# Redesigning an antibody Fv against a YkgJ family protein

The target was a YkgJ family cysteine cluster protein from Thermoprotei.

Target sequence: MRYFTWKRDYCTKCGKCCLETEMILLRSDIERIKSLGYDESFFVREIYGYKVLKNANGHCVFYNPLTKKCRIYPARPIGCRLYPIIYDEERGVTVDSYCPLANTVTKDELRRASRIIDKIVDELSRS

Starting Fv, numbered sequentially along each chain: VH: EVKLQESGAELVKPGASVKLSCKASGYKSKIKILDWVKQRPGQGLEWIGNINIGLRYSNYNEKFKNKATLTVDTSSSTAYMQLSSLTSDDSAVYYCARGVVVLINLGRRRLDFWGQGTSVTVSS VL: DIVMTQSQKFMSTSVGDRVSITCKASQNVYIFVSWYQQKPGKSPKPLIYWASNRYTGVPDRFTGSRSGTDFTLTISNVQSEDLADYFCEQGFKKYVTFGAGTKLELK

Predicted complex (target, then binder):
Amino acid sequence: MRYFTWKRDYCTKCGKCCLETEMILLRSDIERIKSLGYDESFFVREIYGYKVLKNANGHCVFYNPLTKKCRIYPARPIGCRLYPIIYDEERGVTVDSYCPLANTVTKDELRRASRIIDKIVDELSRS
Amino acid sequence: EVKLQESGAELVKPGASVKLSCKASGYKSKIKILDWVKQRPGQGLEWIGNINIGLRYSNYNEKFKNKATLTVDTSSSTAYMQLSSLTSDDSAVYYCARGVVVLINLGRRRLDFWGQGTSVTVSS
Amino acid sequence: DIVMTQSQKFMSTSVGDRVSITCKASQNVYIFVSWYQQKPGKSPKPLIYWASNRYTGVPDRFTGSRSGTDFTLTISNVQSEDLADYFCEQGFKKYVTFGAGTKLELK
Repeated sequence: MRYFTWKRDYCTKCGKCCLETEMILLRSDIERIKSLGYDESFFVREIYGYKVLKNANGHCVFYNPLTKKCRIYPARPIGCRLYPIIYDEERGVTVDSYCPLANTVTKDELRRASRIIDKIVDELSRS
Repeated sequence: EVKLQESGAELVKPGASVKLSCKASGYKSKIKILDWVKQRPGQGLEWIGNINIGLRYSNYNEKFKNKATLTVDTSSSTAYMQLSSLTSDDSAVYYCARGVVVLINLGRRRLDFWGQGTSVTVSS
Repeated sequence: DIVMTQSQKFMSTSVGDRVSITCKASQNVYIFVSWYQQKPGKSPKPLIYWASNRYTGVPDRFTGSRSGTDFTLTISNVQSEDLADYFCEQGFKKYVTFGAGTKLELK
């Protein structure tokens, strides 16, 4: 699966989605982060039986709220790369208005993300 | 079209247990999450917990952790809630409801379809 | 736990009026508040999700808004079928909590 790439760098300006995060982790995300030297117990928890990023002190374990930077930014999970694009069971592939930069998402970015999100949904449905 | 069919009304004695059911059908997603909500007569709504039908993974409101047990029969897409050690405070209508699946960031929940409710009356 | 407070238990109105039902969250829940309508003997009917999004089939006279932790359901041009209980709900994290409800009555 190819990583989704923004034409601009959202996360270095914000980090709101890193606060009280429930961002999904695919198997490939977990393996990539482990290859950096992190143990699963440091960054993985479960919600509804799905693996998601772990918080400490109200934010993602990899996020520094003082600098607004992610320690693993180049290796961040696919969900973090796609956000604010999300999948909603009733709305389909859409933009999460919670993100302050939601208005900047173009139609081309939504189209590219839709293909990736369809694969993610298929993967999670097979468990 | 989403459909949630709940089991019929229950009249039970204090100290007993009761098992309620909710059969789910018509979900668009293969990922099915179902929530349970309590409403005492003339009172508001209390969230009990939810269950992922496919993975049999449940979460509970701490208040109900020792009262309610959520289980599921994945093959029939039927969720169950057992209420134990019943008292008059457990007399209520119990709803099952669909928790809409949101992926990428999971915590954006809403209950967009509700069953008809099951009345439980605890009397001596 | 996040407490959702609906300070008015009852509100009186007339057909054609505009009414606003309020709900305050005890902490930041961002936009993740929903509104439900419930008539006697019926299950709750979803109206609004994520503060301001109407569900399909919900009339335009129902609007939702947010200011910080304060959430408002506004019903313009109240109709007799709008007389019901209205509950707010937060779904920000793994727990869901509801307001105690506001009963909308005719004068």

All structures and outcomes here were predicted rather than measured, and real binding may differ.

## 1. Heavy-chain V100->Y

We begin in CDR-H3, where V100 only grazed the target's acidic D88, E89 and E90. With tyrosine there, the modelled interface deteriorated. The ring hydrogen-bonded to D88, but heavy-chain K28 lost its salt bridge to E90, so the bulk may have disturbed neighbouring contacts.

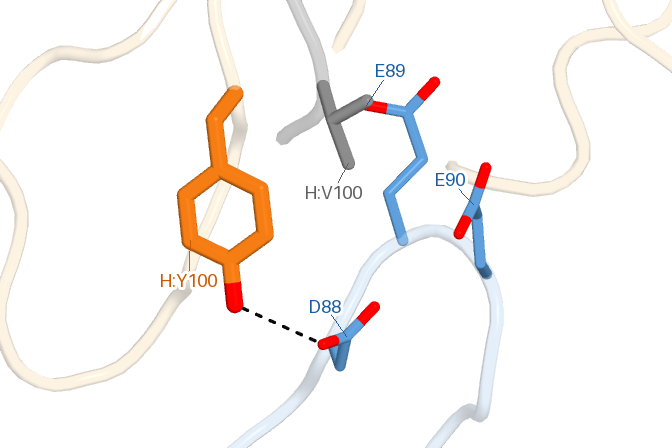
Heavy-chain V100->Y near target D88, E89 and E90, with the old side chain gray, the new one orange and target residues blue. Dashes in these pictures mark polar contacts in a single prediction; the text counts only contacts that most of the models share.

## 2. Heavy-chain N52->Y

In CDR-H2, N52 hydrogen-bonded to target Y50 and the backbone of target Y48. Tyrosine was predicted to impair binding. It still lay against Y48 but made neither bond, suggesting that the small amide fitted this spot better.

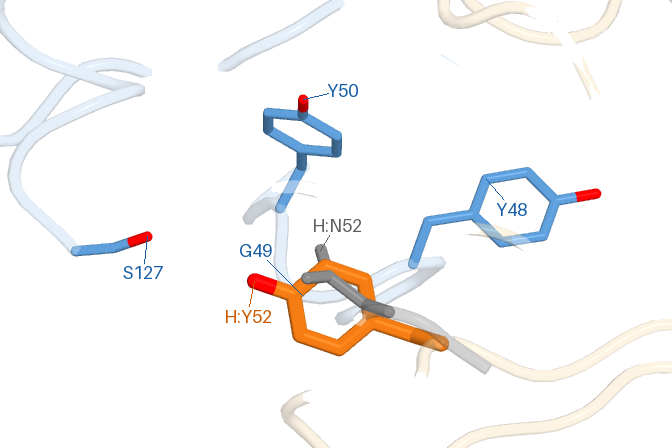
Heavy-chain N52->Y beside target Y48, G49 and Y50.

## 3. Heavy-chain N50->W

Nearby, N50 rested against target Y48. The tryptophan design scored below the running best, still the starting Fv. The larger ring found no new partner, and the contacts offered little explanation.

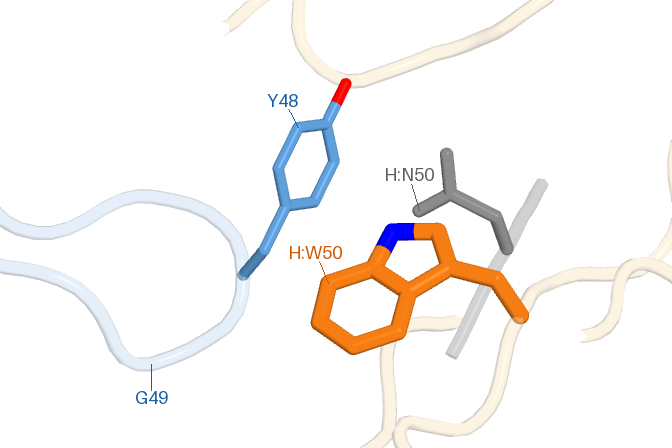
Heavy-chain N50->W beside target Y48 and G49.

## 4. Heavy-chain K30->N + N105->H + L106->K

K30, in CDR-H1, touched target S125. In CDR-H3, N105 and L106 both hydrogen-bonded to the target's E22 backbone, while their side chains met M23 and the hydrophobic I24, I47 and V52, respectively.

This combination came out behind in the prediction. N30 still touched S125, but H105 turned toward target C17 and Y83, and K106 toward L19 and Y98. Leaving the hydrophobic patch was plausibly costly, though no single change could be blamed.

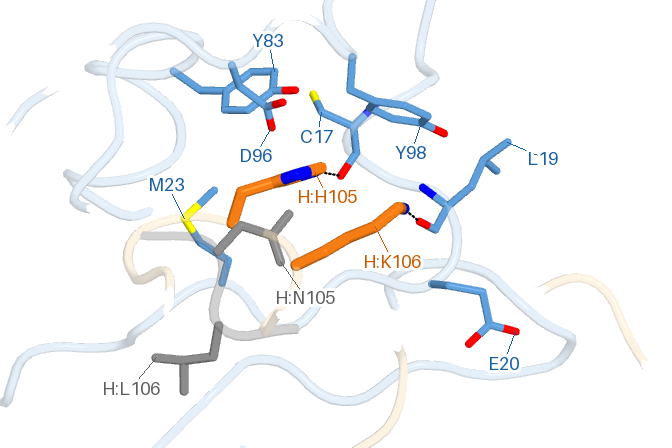
Heavy-chain N105->H + L106->K among target C17, L19, M23, Y83 and Y98.

## 5. Light-chain Y49->W

This framework tyrosine lay against target R91. With tryptophan, predicted binding was essentially unchanged, and the running best stayed. The new ring also met R91, so either aromatic seemed adequate.

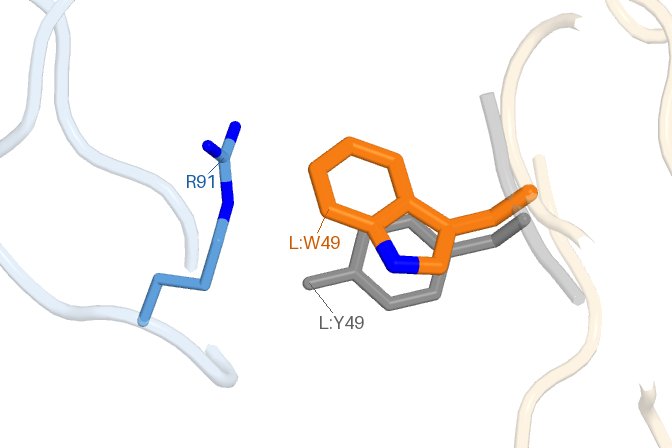
Light-chain Y49->W beside target R91.

## 6. Heavy-chain I104->P

Back in CDR-H3, I104 contacted target G79 and I86 and shared a backbone hydrogen bond with I24. The modelled interface improved, and proline entered the running best. It preserved those interactions and also reached target M23. Because proline restricts the backbone, it may have steadied the loop in a shape that fitted.

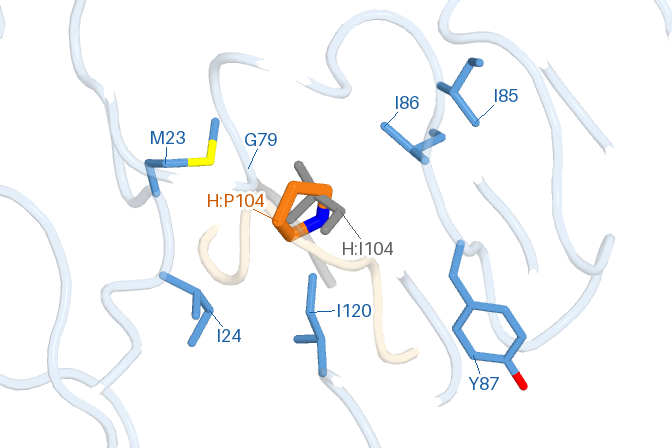
Heavy-chain I104->P among target M23, I24, G79 and I86.

## 7. Light-chain K94->E

In CDR-L3, K94 hardly reached target E22, I47 and Y48. Reversing its charge was predicted to improve binding, and the change was carried forward. Glutamate formed a salt bridge with target R45 and settled against I47 and Y48. Those gains apparently outweighed its proximity to the like-charged E22 and the loss of heavy-chain hydrogen bonds to that residue.

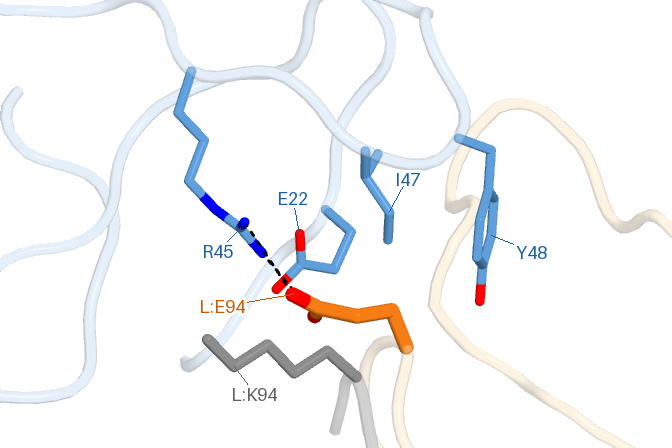
Light-chain K94->E among target E22, R45, I47 and Y48.

## 8. Heavy-chain V101->I

V101 leaned on target E89 and hydrogen-bonded to it through the backbone. Isoleucine scored about level with the running best and was not kept. The bonds survived while the packing slipped, hinting that the backbone did the main work.

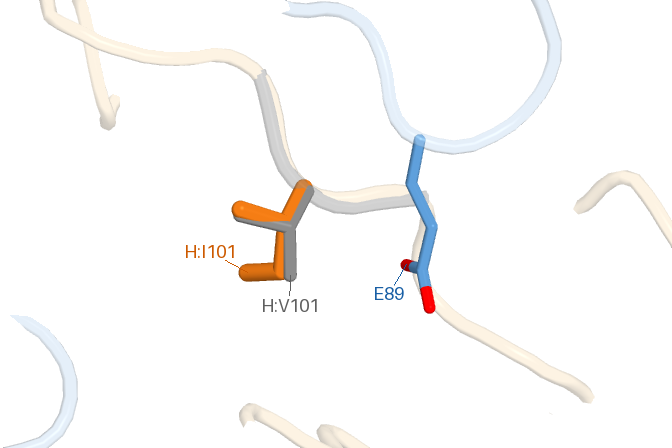
Heavy-chain V101->I beside target E89.

## 9. Heavy-chain L106->H

By now L106 nestled against target I24, I47 and Y50, still bonded to the E22 backbone. Histidine reduced predicted binding. It retained that bond and touched I24, I47 and Y48, but a polar ring probably suited this greasy patch less well than leucine.

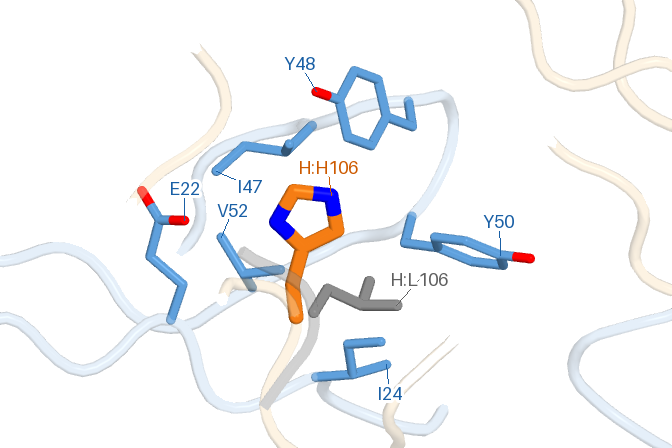
Heavy-chain L106->H among target E22, I24, I47, Y48 and Y50.

## 10. Heavy-chain V100->L

In the running best, V100 had come to rest on target E89 and E90. Leucine made no clear difference to predicted binding, so valine stayed. It touched E89, although heavy-chain V101 lost its bonds there. The site seemed to tolerate modest growth better than the earlier tyrosine.

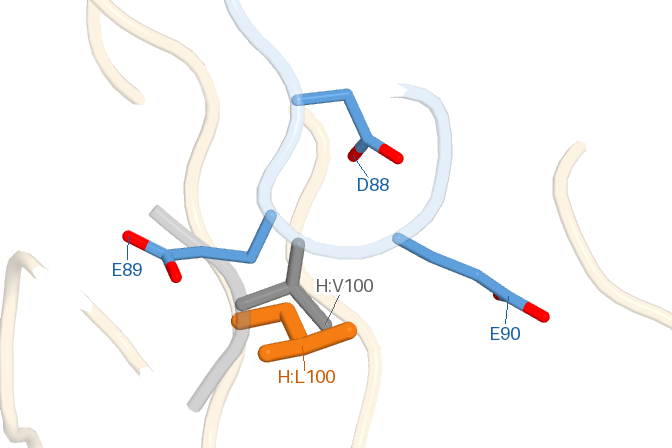
Heavy-chain V100->L near target D88, E89 and E90.

## 11. Light-chain Y30->F

Over in CDR-L1, Y30 contacted target E20 and Y98. Phenylalanine came out roughly even in the prediction and was not adopted. It kept E20 and exchanged Y98 for L19, suggesting that the hydroxyl contributed little.

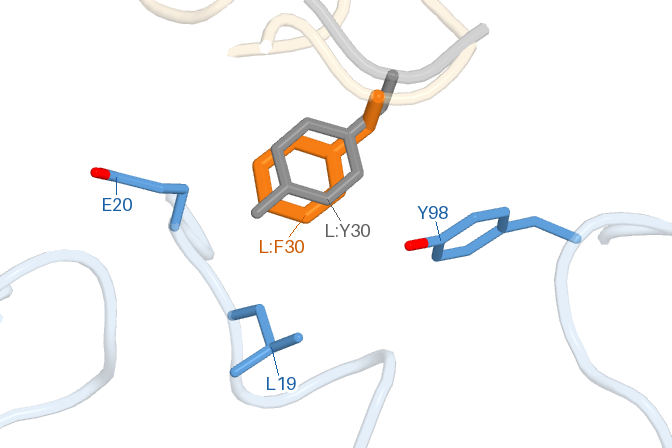
Light-chain Y30->F near target L19, E20 and Y98.

## 12. Heavy-chain I31->V

In CDR-H1, I31 sat against target Y50 and the helix residue L124. The shorter valine scored below the running best. It had the same partners, so the contacts did not explain the drop, though it may have filled the space less fully.

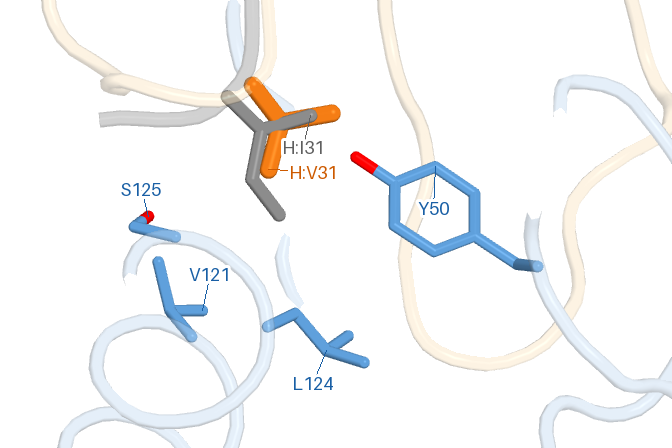
Heavy-chain I31->V near target Y50, V121 and L124.

## 13. Heavy-chain R108->H

R108, in CDR-H3, formed a salt bridge with target D96. With histidine, the modelled interface deteriorated. Only a hydrogen bond to D96 remained, and heavy-chain N105 lost its bond to target T21. The weaker pairing or the shift along the loop could have been responsible.

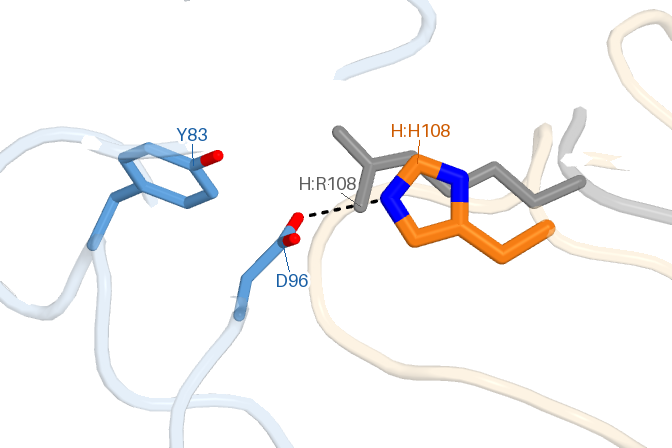
Heavy-chain R108->H near target Y83 and D96.

## 14. Heavy-chain I31->F + G99->L + R108->F

I31 touched target Y50 and L124, G99 in CDR-H3 just brushed E89, and R108 paired with D96. Together, these changes came out ahead in the prediction, and all joined the running best.

F31 additionally reached target V121, L99 met Y48, and heavy-chain K28 engaged E90. F108 scarcely touched D96, so that salt bridge was dispensable in this setting. Added hydrophobic packing may have compensated, but no change was tested alone.

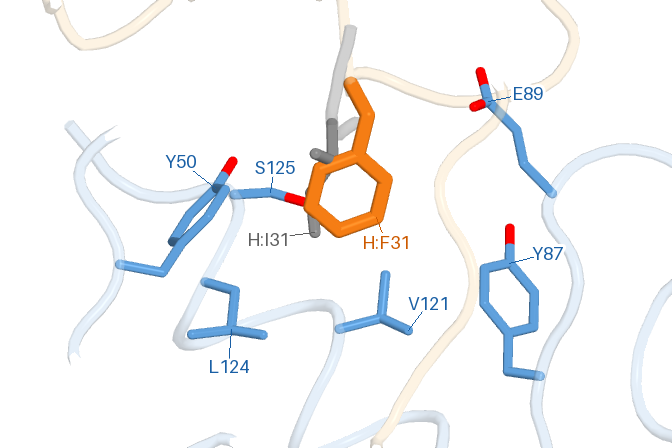
Heavy-chain I31->F among target Y50, V121 and L124.

## 15. Light-chain Y30->I

Y30 now rested only on target E20. Isoleucine left predicted binding about the same, and tyrosine was retained. The E20 contact persisted, so an aromatic ring appeared unnecessary.

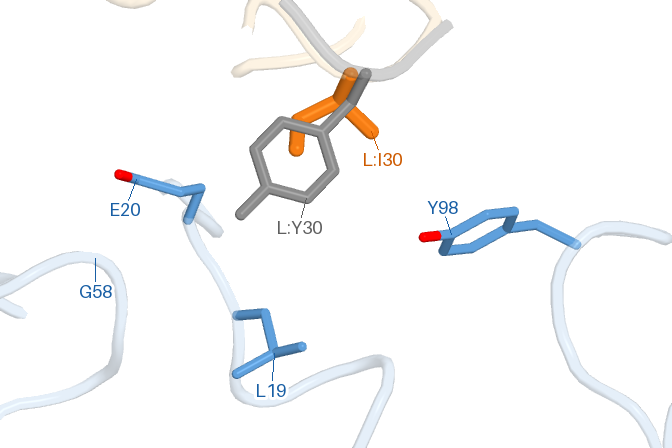
Light-chain Y30->I near target L19, E20 and Y98.

## 16. Heavy-chain L106->P

L106 lay among target I24, I47, Y48 and Y50, with its backbone bonded to E22. Proline was predicted to impair binding. It touched I24, I47 and V52 but lost both tyrosines and the E22 bond. Proline has no backbone NH to donate, which likely contributed.

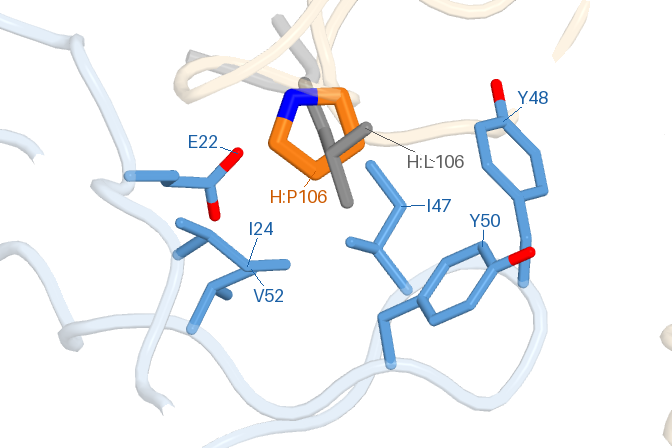
Heavy-chain L106->P among target E22, I24, I47, Y48, Y50 and V52.

## 17. Heavy-chain N105->Y

N105 hydrogen-bonded to target T21 and the E22 backbone. Predicted binding was reduced with tyrosine. Much like the earlier histidine, it bonded to the target's C17 backbone instead and met M23 and Y83. A compact polar residue seemed better matched to this loop.

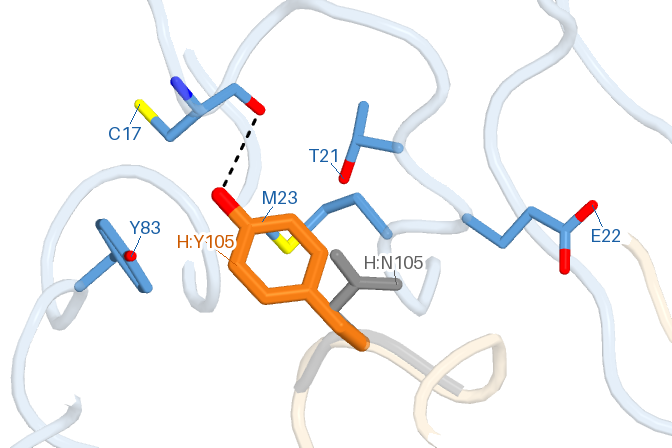
Heavy-chain N105->Y among target C17, T21, E22, M23 and Y83.

## What the predictions favored

The best design overall was design 14, carrying heavy-chain I31->F + G99->L + I104->P + R108->F and light-chain K94->E. It scored far above the start, with a confidently modelled interface.

Final sequence: VH: EVKLQESGAELVKPGASVKLSCKASGYKSKFKILDWVKQRPGQGLEWIGNINIGLRYSNYNEKFKNKATLTVDTSSSTAYMQLSSLTSDDSAVYYCARLVVVLPNLGFRRLDFWGQGTSVTVSS VL: DIVMTQSQKFMSTSVGDRVSITCKASQNVYIFVSWYQQKPGKSPKPLIYWASNRYTGVPDRFTGSRSGTDFTLTISNVQSEDLADYFCEQGFKEYVTFGAGTKLELK

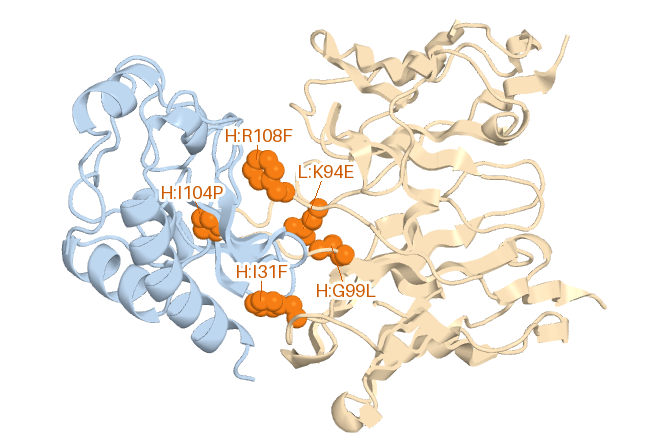
The final complex, with the target pale blue, the binder pale orange and side chains that differ from the start as orange spheres.

CDR-H3 carried much of the interface, with heavy-chain V101, L103, P104 and L106 making backbone hydrogen bonds to target E89, Y87, I24 and E22. The predictions favored proline at heavy-chain 104, leucine at 106 for the target's I24 and I47 patch, and small polar asparagines at 52 and 105. Heavy-chain 31 appeared to want a sizeable hydrophobic side chain against target Y50, V121 and L124.

Around these, the preferred model matched charges: light-chain E94 with target R45, light-chain K93 with E20, and heavy-chain K28, R98 and R110 with the acidic D88 to E90 stretch. Light-chain 30 and 49 tolerated the alternatives tried.

The predictions argued against large aromatics at heavy-chain 50, 52, 100 and 105, against shortening 31, against histidine at 108, and against a polar side chain or proline at 106.